# Replacements in a nanobody against a rhodanese-related sulfurtransferase

The target is a rhodanese-related sulfurtransferase from the Burkholderia cepacia complex.

Target sequence: MTDPLTALQRWYASRCNGVWEHAHGIEIANIDNPGWRVKIDGASDGKPLDLHVERDEMDWISIRATDTAFAGYGGPGNLPELLALAADWIKEA

Starting nanobody, numbered sequentially along the chain: QVQLQESGGGLVQPGGSLRLSCAASGFTFSDYSMYWVRQAPEKGLEWVSTINNNGNLIYYKDSVKGRFTVSRDNAKNTLYLQMNSLKPEDAAQYYCAKNTPTHPYQRVQYLSRGQGTQVTVSS

This is the structural model for those sequences.
């Protein structure tokens, strides 16, 4: 099984064609709450997902994804979990 | 109108089991993730478990992992929580809930929830 970071990188690279990447792609950033944001734009036929998990004040995830976009948020230690869910989402289950 | 009706609560001894049910109507149940939350006296709502729309993503609060099992039957519009090895700290009003917050930076408000069902664990 391909690790999530490699899967996301491969997907992004496969979509690049000189035009698509000017408006679409993957963003990973910190939020000041504190935590992480993982956003993906420009997919097709993604599986919609609306998911929340709140284990603790600093251990949480919240995801809203459509067929074309993924928006995931989580606490400071939740980046690997967010990337795993994002990688699963781009595989089109 | 969204309606959620919890049932199956009661009084059990420590180590006992209960199975909660949540009957849903007024929305397309199979399109939504569902949640179990609980509230002990003078405490805020505490997240217990999440199950996504088709049931393939399941999460638990650490303190109940291995003891509680969430499941859903989309054909019957019903959510379940099997609670085994109950402890006094599990005593609470249990609610099933629909929706996540629209703003992920803030505490989740489970505004679409039922009246709850009481779980009491006698010491």
């Amino acid at each position: 099984m391909t690790d999530p970071l490699t899967a996301l990188q491969r997907w992004y690279a496969s979509r690049c064609n000189g035009v698509w990447e000017h408006a679409h792609g993957i963003e990973i950033a910190n939020i000041d709450n504190p935590g992480w944001r993982v956003k993906i734009d420009g997919a097709s036929d993604g599986k919609p997902l609306d998911l929340h998990v709140e284990r603790d004040e600093m251990d949480w995830i919240s995801i809203r994804a459509t067929d074309t976009a993924f928006a995931g948020y989580g606490g400071p230690g939740n980046l690997p979990e967010l990337l795993a869910l994002a990688a699963d989402w781009i595989k089109e289950a | 109108q969204v309606q959620l009706q919890e049932s199956g609560g009661g009084l059990v001894q420590p180590g006992g089991s209960l199975r909660l049910s949540c009957a849903a109507s007024g929305f397309t149940f199979s399109d939504y993730s569902m949640y179990w939350v609980r509230q002990a006296p003078e405490k805020g709502l505490e997240w217990v478990s999440t199950i996504n729309n088709n049931g393939n993503l399941i999460y638990y609060k650490d303190s109940v992992k291995g003891r509680f099992t969430v499941s859903r039957d989309n054909a019957k519009n019903t959510l379940y929580l099997q609670m085994n090895s109950l402890k006094p700290e599990d005593a609470a009003q249990y609610y099933c809930a629909k929706n996540t917050p629209t703003h992920p930076y803030q505490r989740v408000q489970y505004l679409s929830r039922g009246q709850g069902t009481q779980v009491t664990v006698s010491s």

All structures and binding effects here are computed, with none measured.

## Step 1: N52S and Q106N

N52S with Q106N is predicted to make a tighter binder than the starting design. Binder N52 only grazes target L49 and L51, and S52 has no lasting partner. Where Q106 is unengaged, N106 lies against target H52 and hydrogen-bonds to H52 and S62 through its backbone and to R64 through its side chain. The shorter amide may fit better, though neither replacement is tested alone. Both enter the parent sequence, on which the next step builds.

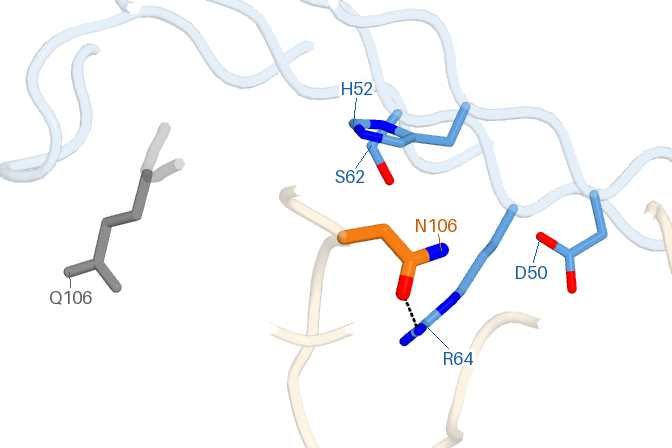
Q106N, with the old binder laid onto the new pose, shows the old side chain in gray, the new in orange and target D50, H52, S62 and R64 in blue. Each close-up shows one of several predicted models, with close polar atoms joined by dashes; the text follows the consensus of the predictions, so the two can differ.

## Step 2: Y105H

I'd call Y105H a loss for predicted binding. Binder Y105 touches target I31, N33, W60 and Y73 and hydrogen-bonds to N33. Histidine keeps only W60 and Y73, so its smaller ring probably cannot span the patch. Y105 stays.

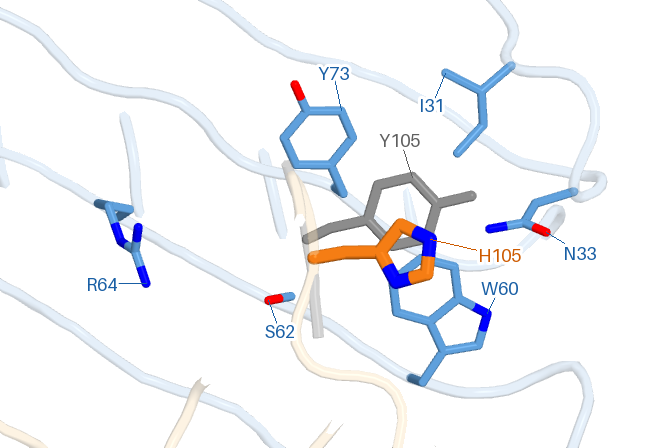
Y105H is shown with target I31, N33, W60 and Y73.

## Step 3: T50V and N106D

The computed change in binding for T50V with N106D is a decrease. Valine lacks the hydroxyl that links binder T50 to the backbone of target H52, and rests against target L51 and V53 instead. D106 loses the asparagine's contacts with target H52, S62 and R64, and the pose shifts. Either replacement could contribute, and neither is kept.

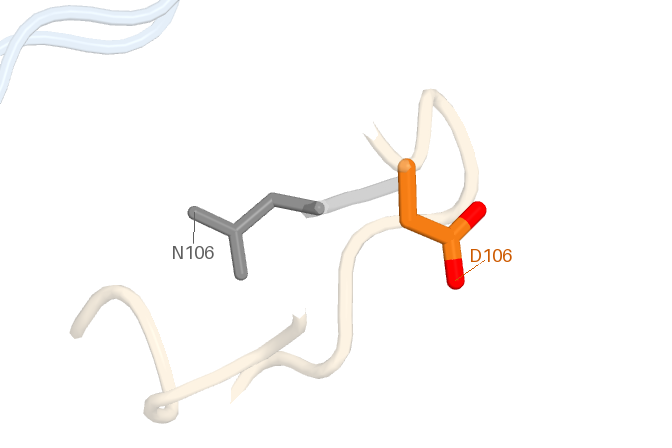
N106D is shown with the old binder laid onto the new pose and no target residue close enough to draw.

## Step 4: Y59A

If Y59A is introduced, binding is expected to weaken greatly. Binder Y59 covers L51 and V53, hydrophobic residues on a target strand. With alanine the nanobody cannot be placed reliably, which suggests that a methyl group is too small for this surface. The parent sequence is unchanged.

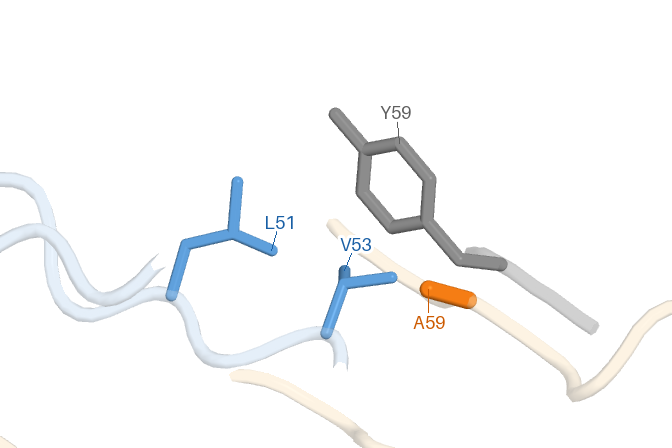
Y59A is shown beside target L51 and V53.

## Step 5: N106D

The N106D variant loses predicted affinity. Even without T50V, aspartate gives up the hydrogen bonds to target H52, S62 and R64, and the backbones of binder T100 and H103 also release R64. A nearby arginine might seem to invite a carboxylate, but no salt bridge appears, so the neutral amide probably suits this loop better. N106 stays.

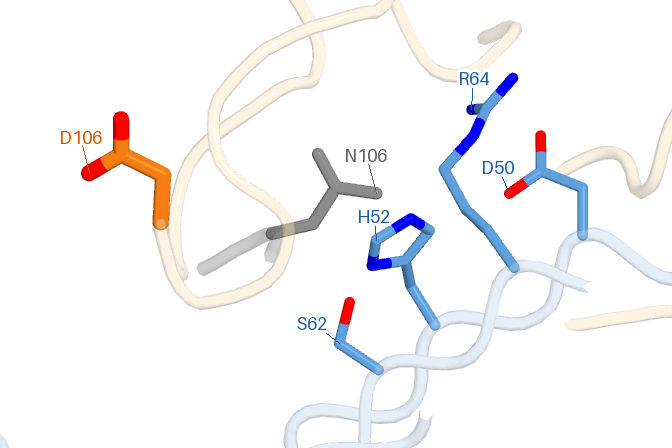
N106D is shown with target D50, H52, S62 and R64.

## Step 6: Y35R and Y59W

With Y35R and Y59W, the modelled binder grips the target far worse. In the parent sequence, Y35 touches target H52 and hydrogen-bonds to its backbone, while Y59 covers target L51 and V53. The variant yields no dependable complex. A buried charge at 35 or an oversized ring at 59 could be responsible, and both replacements are dropped.

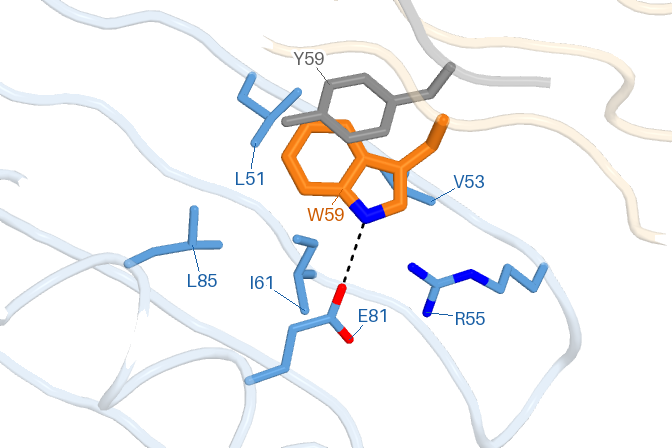
Y59W is shown with target L51, V53, R55 and L85.

## Step 7: Y105V and R107S

Y105V with R107S likely makes a looser binder than the parent sequence, by prediction. V105 keeps target W60 and Y73 but loses I31 and N33. Binder R107 forms a salt bridge with target E54, leans on W60 and hydrogen-bonds to N33 and the E57 backbone, whereas serine only brushes target H52 and E54. Lost reach at either position may explain the result, and neither replacement is kept.

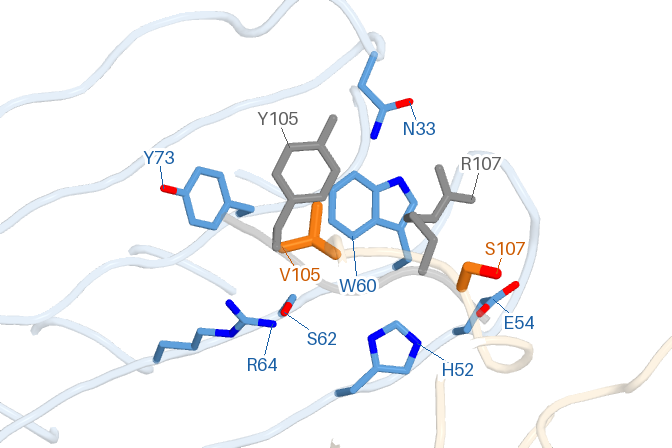
Y105V and R107S are shown with target N33, H52, E54, W60 and Y73.

## Step 8: T50L and R107Q

I'd call T50L with R107Q a heavy loss for predicted binding. No trustworthy pose emerges, so the explanation is an inference from the old contacts. Leucine adds bulk and cannot reproduce the hydroxyl bond from binder T50 to target H52, and neutral glutamine cannot form a salt bridge with target E54. The parent sequence stands.

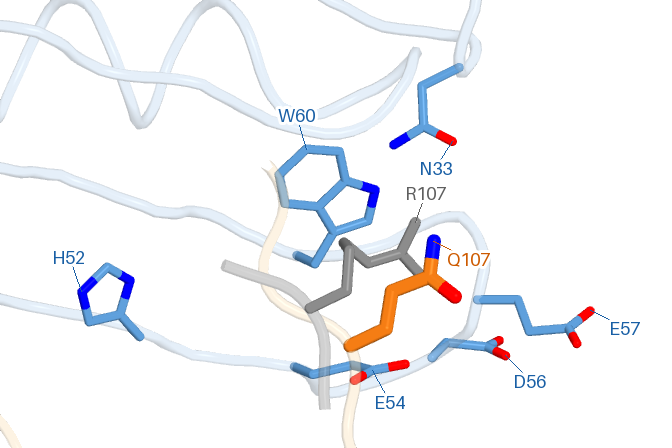
R107Q is shown with target N33, E54, E57 and W60.

## Step 9: R107N

For R107N, computed binding goes down. Asparagine only skims target H52 and E54, giving up the E54 salt bridge and the contacts with N33, E57 and W60. This step isolates binder position 107 and suggests that length and positive charge suit this acidic stretch of the target. R107 stays.

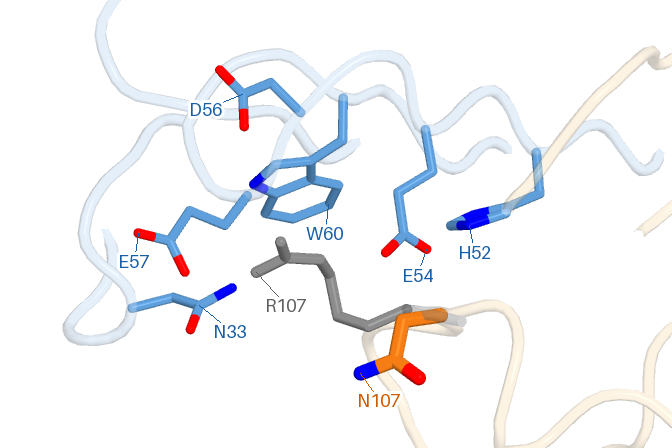
R107N is shown with target N33, H52, E54, E57 and W60.

## Step 10: Y35I

If Y35I is introduced, binding is expected to improve greatly. Isoleucine loses the tyrosine's hydrogen bond to the backbone of target H52 but still touches that residue. The pose shifts, and binder S33 rearranges its hydrogen bonding to target D50 and meets L51, while the backbones of binder T100 and H103 release target R64. A compact hydrophobic side chain may let the nanobody settle better against the strand. Y35I joins the parent sequence.

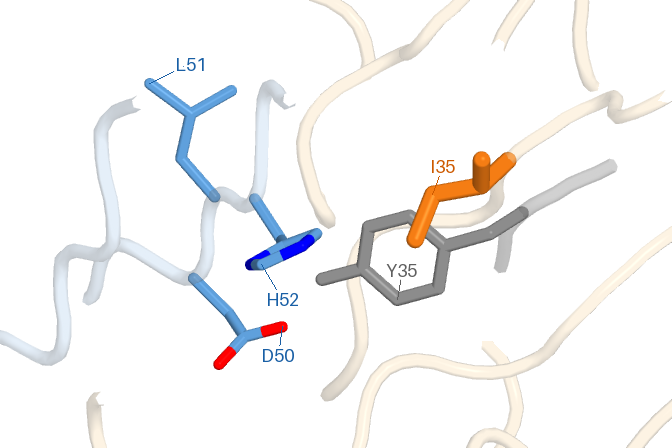
Y35I is shown with target D50, L51 and H52.

## Step 11: H103K

The H103K variant keeps about the same predicted affinity. Neither histidine nor lysine at this binder position engages the target persistently in the current pose, so the added charge appears to find no partner. The parent sequence retains H103.

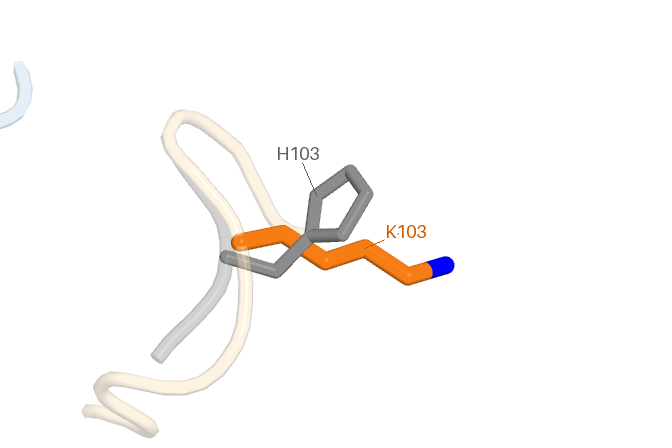
H103K is shown with no target residue near enough to draw.

## Step 12: S33Y

With S33Y, the binder is predicted to hold the target far more weakly. Binder S33 nestles against target D50 and L51, hydrogen-bonding to D50 and the H52 backbone. Tyrosine leaves no reliable binding arrangement, probably because its ring does not fit so close to the strand. S33 stays.

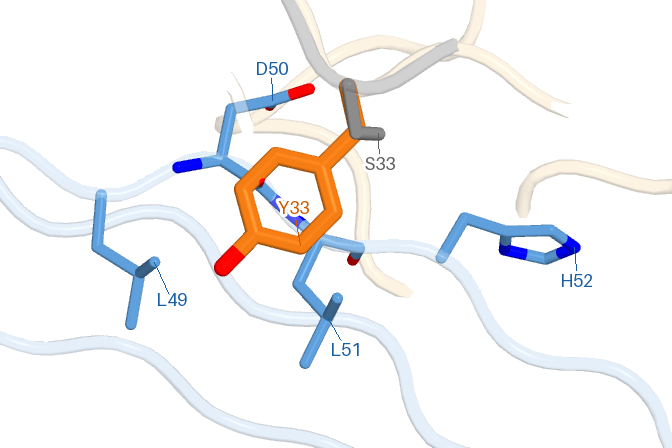
S33Y, laid onto the earlier design's pose, is shown with target L49, D50, L51 and H52.

## Step 13: N54W and P101T

N54W with P101T is predicted to make a looser binder than the parent sequence. Binder N54 hardly reaches target P48, while tryptophan hydrogen-bonds to the P48 backbone and lies against K47. However, T101 loses most of the proline's contact with target R64, and binder N106 loses its backbone bond to target H52. Removing proline may loosen the CDR3 loop, but the replacements are not separated. Neither is kept.

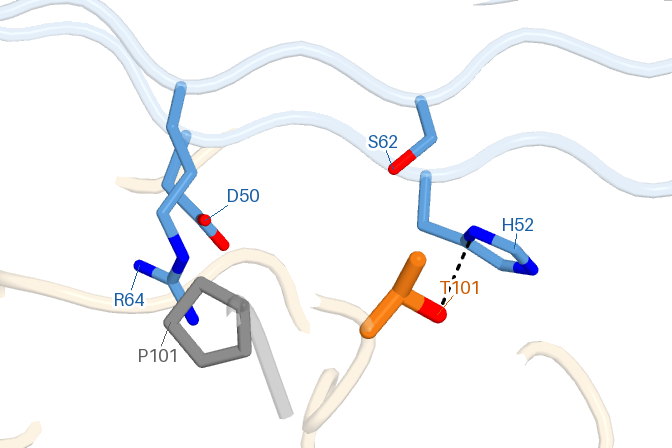
P101T is shown with target D50, H52, S62 and R64.

## Step 14: S33R

I'd call S33R a large loss for modelled binding. Serine's close fit against target D50, L51 and H52 gives way to a complex too uncertain to interpret. Arginine could in principle pair with D50, yet it fares like tyrosine, pointing to size as the likely problem. The parent sequence stands.

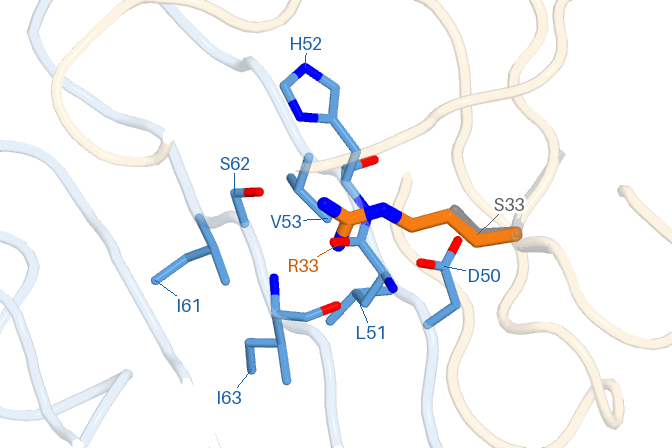
S33R, laid onto the earlier design's pose, is shown with target D50, L51, H52 and V53.

## Step 15: T100D

The computed change in binding for T100D is a large increase. Binder T100 has no lasting target contact by now, and neither does D100. Binder P101 gains contact with target D50, while S33 loses its side-chain hydrogen bonds to target D50 and H52, and Y105 leaves target W60. These contacts do not explain the gain. T100D enters the parent sequence.

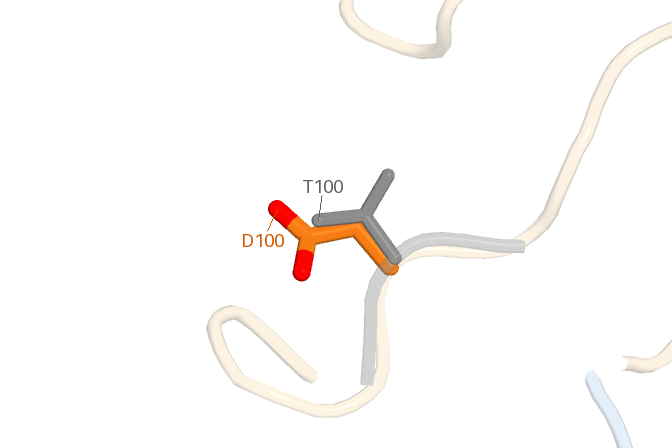
T100D is shown with no target residue within drawing range.

## Step 16: Y59L

If Y59L is introduced, binding is expected to weaken. Leucine still touches target L51 and V53. Binder S33 regains its hydrogen bonds, while binder N53 loses its bond to the backbone of target P48. The loss is milder than with alanine in step 4, suggesting that hydrophobic bulk helps and tyrosine's flat ring fits better. Y59 stays.

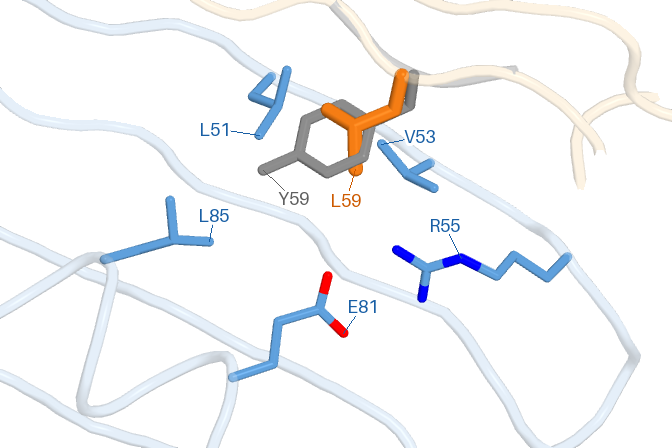
Y59L is shown with target L51, V53, R55, E81 and L85.

## What the predictions favor

The best design comes from step 15, carries Y35I, N52S, T100D and Q106N, and is predicted to bind far better than the start.

Final sequence: QVQLQESGGGLVQPGGSLRLSCAASGFTFSDYSMIWVRQAPEKGLEWVSTISNNGNLIYYKDSVKGRFTVSRDNAKNTLYLQMNSLKPEDAAQYYCAKNDPTHPYNRVQYLSRGQGTQVTVSS

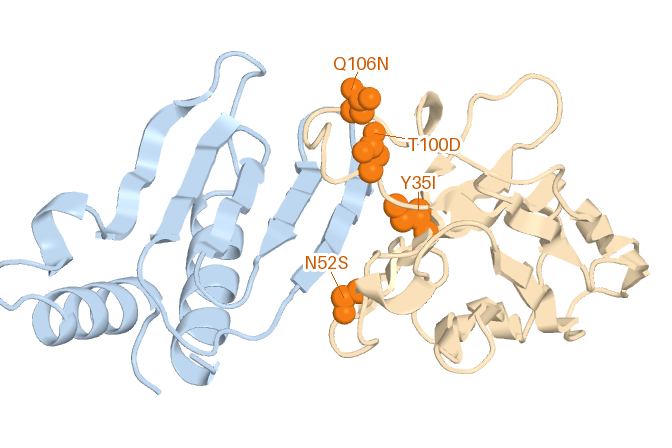
The final complex shows the target in pale blue and the binder in pale orange, with side chains that differ from the start as orange spheres.

The predictions favor a binder that fits closely along the target strand from L49 to R55. On the binder, that means a small serine at 33, a compact isoleucine at 35 and tyrosine at 59 over target L51 and V53. Binder W47, T50, N53 and L57 also line the strand, though none is varied alone.

In CDR3, they favor tyrosine at 105 to span target I31, N33 and Y73, and arginine at 107 to pair with target E54. Asparagine is preferred to aspartate at 106, although its contacts do not persist in the final model. Aspartate is favored at 100 without an evident partner.

The predictions argue against bulk at binder position 33 and against smaller side chains at 59, 105 or 107. They also caution against preserving every hydrogen bond, since both large gains come while giving some up.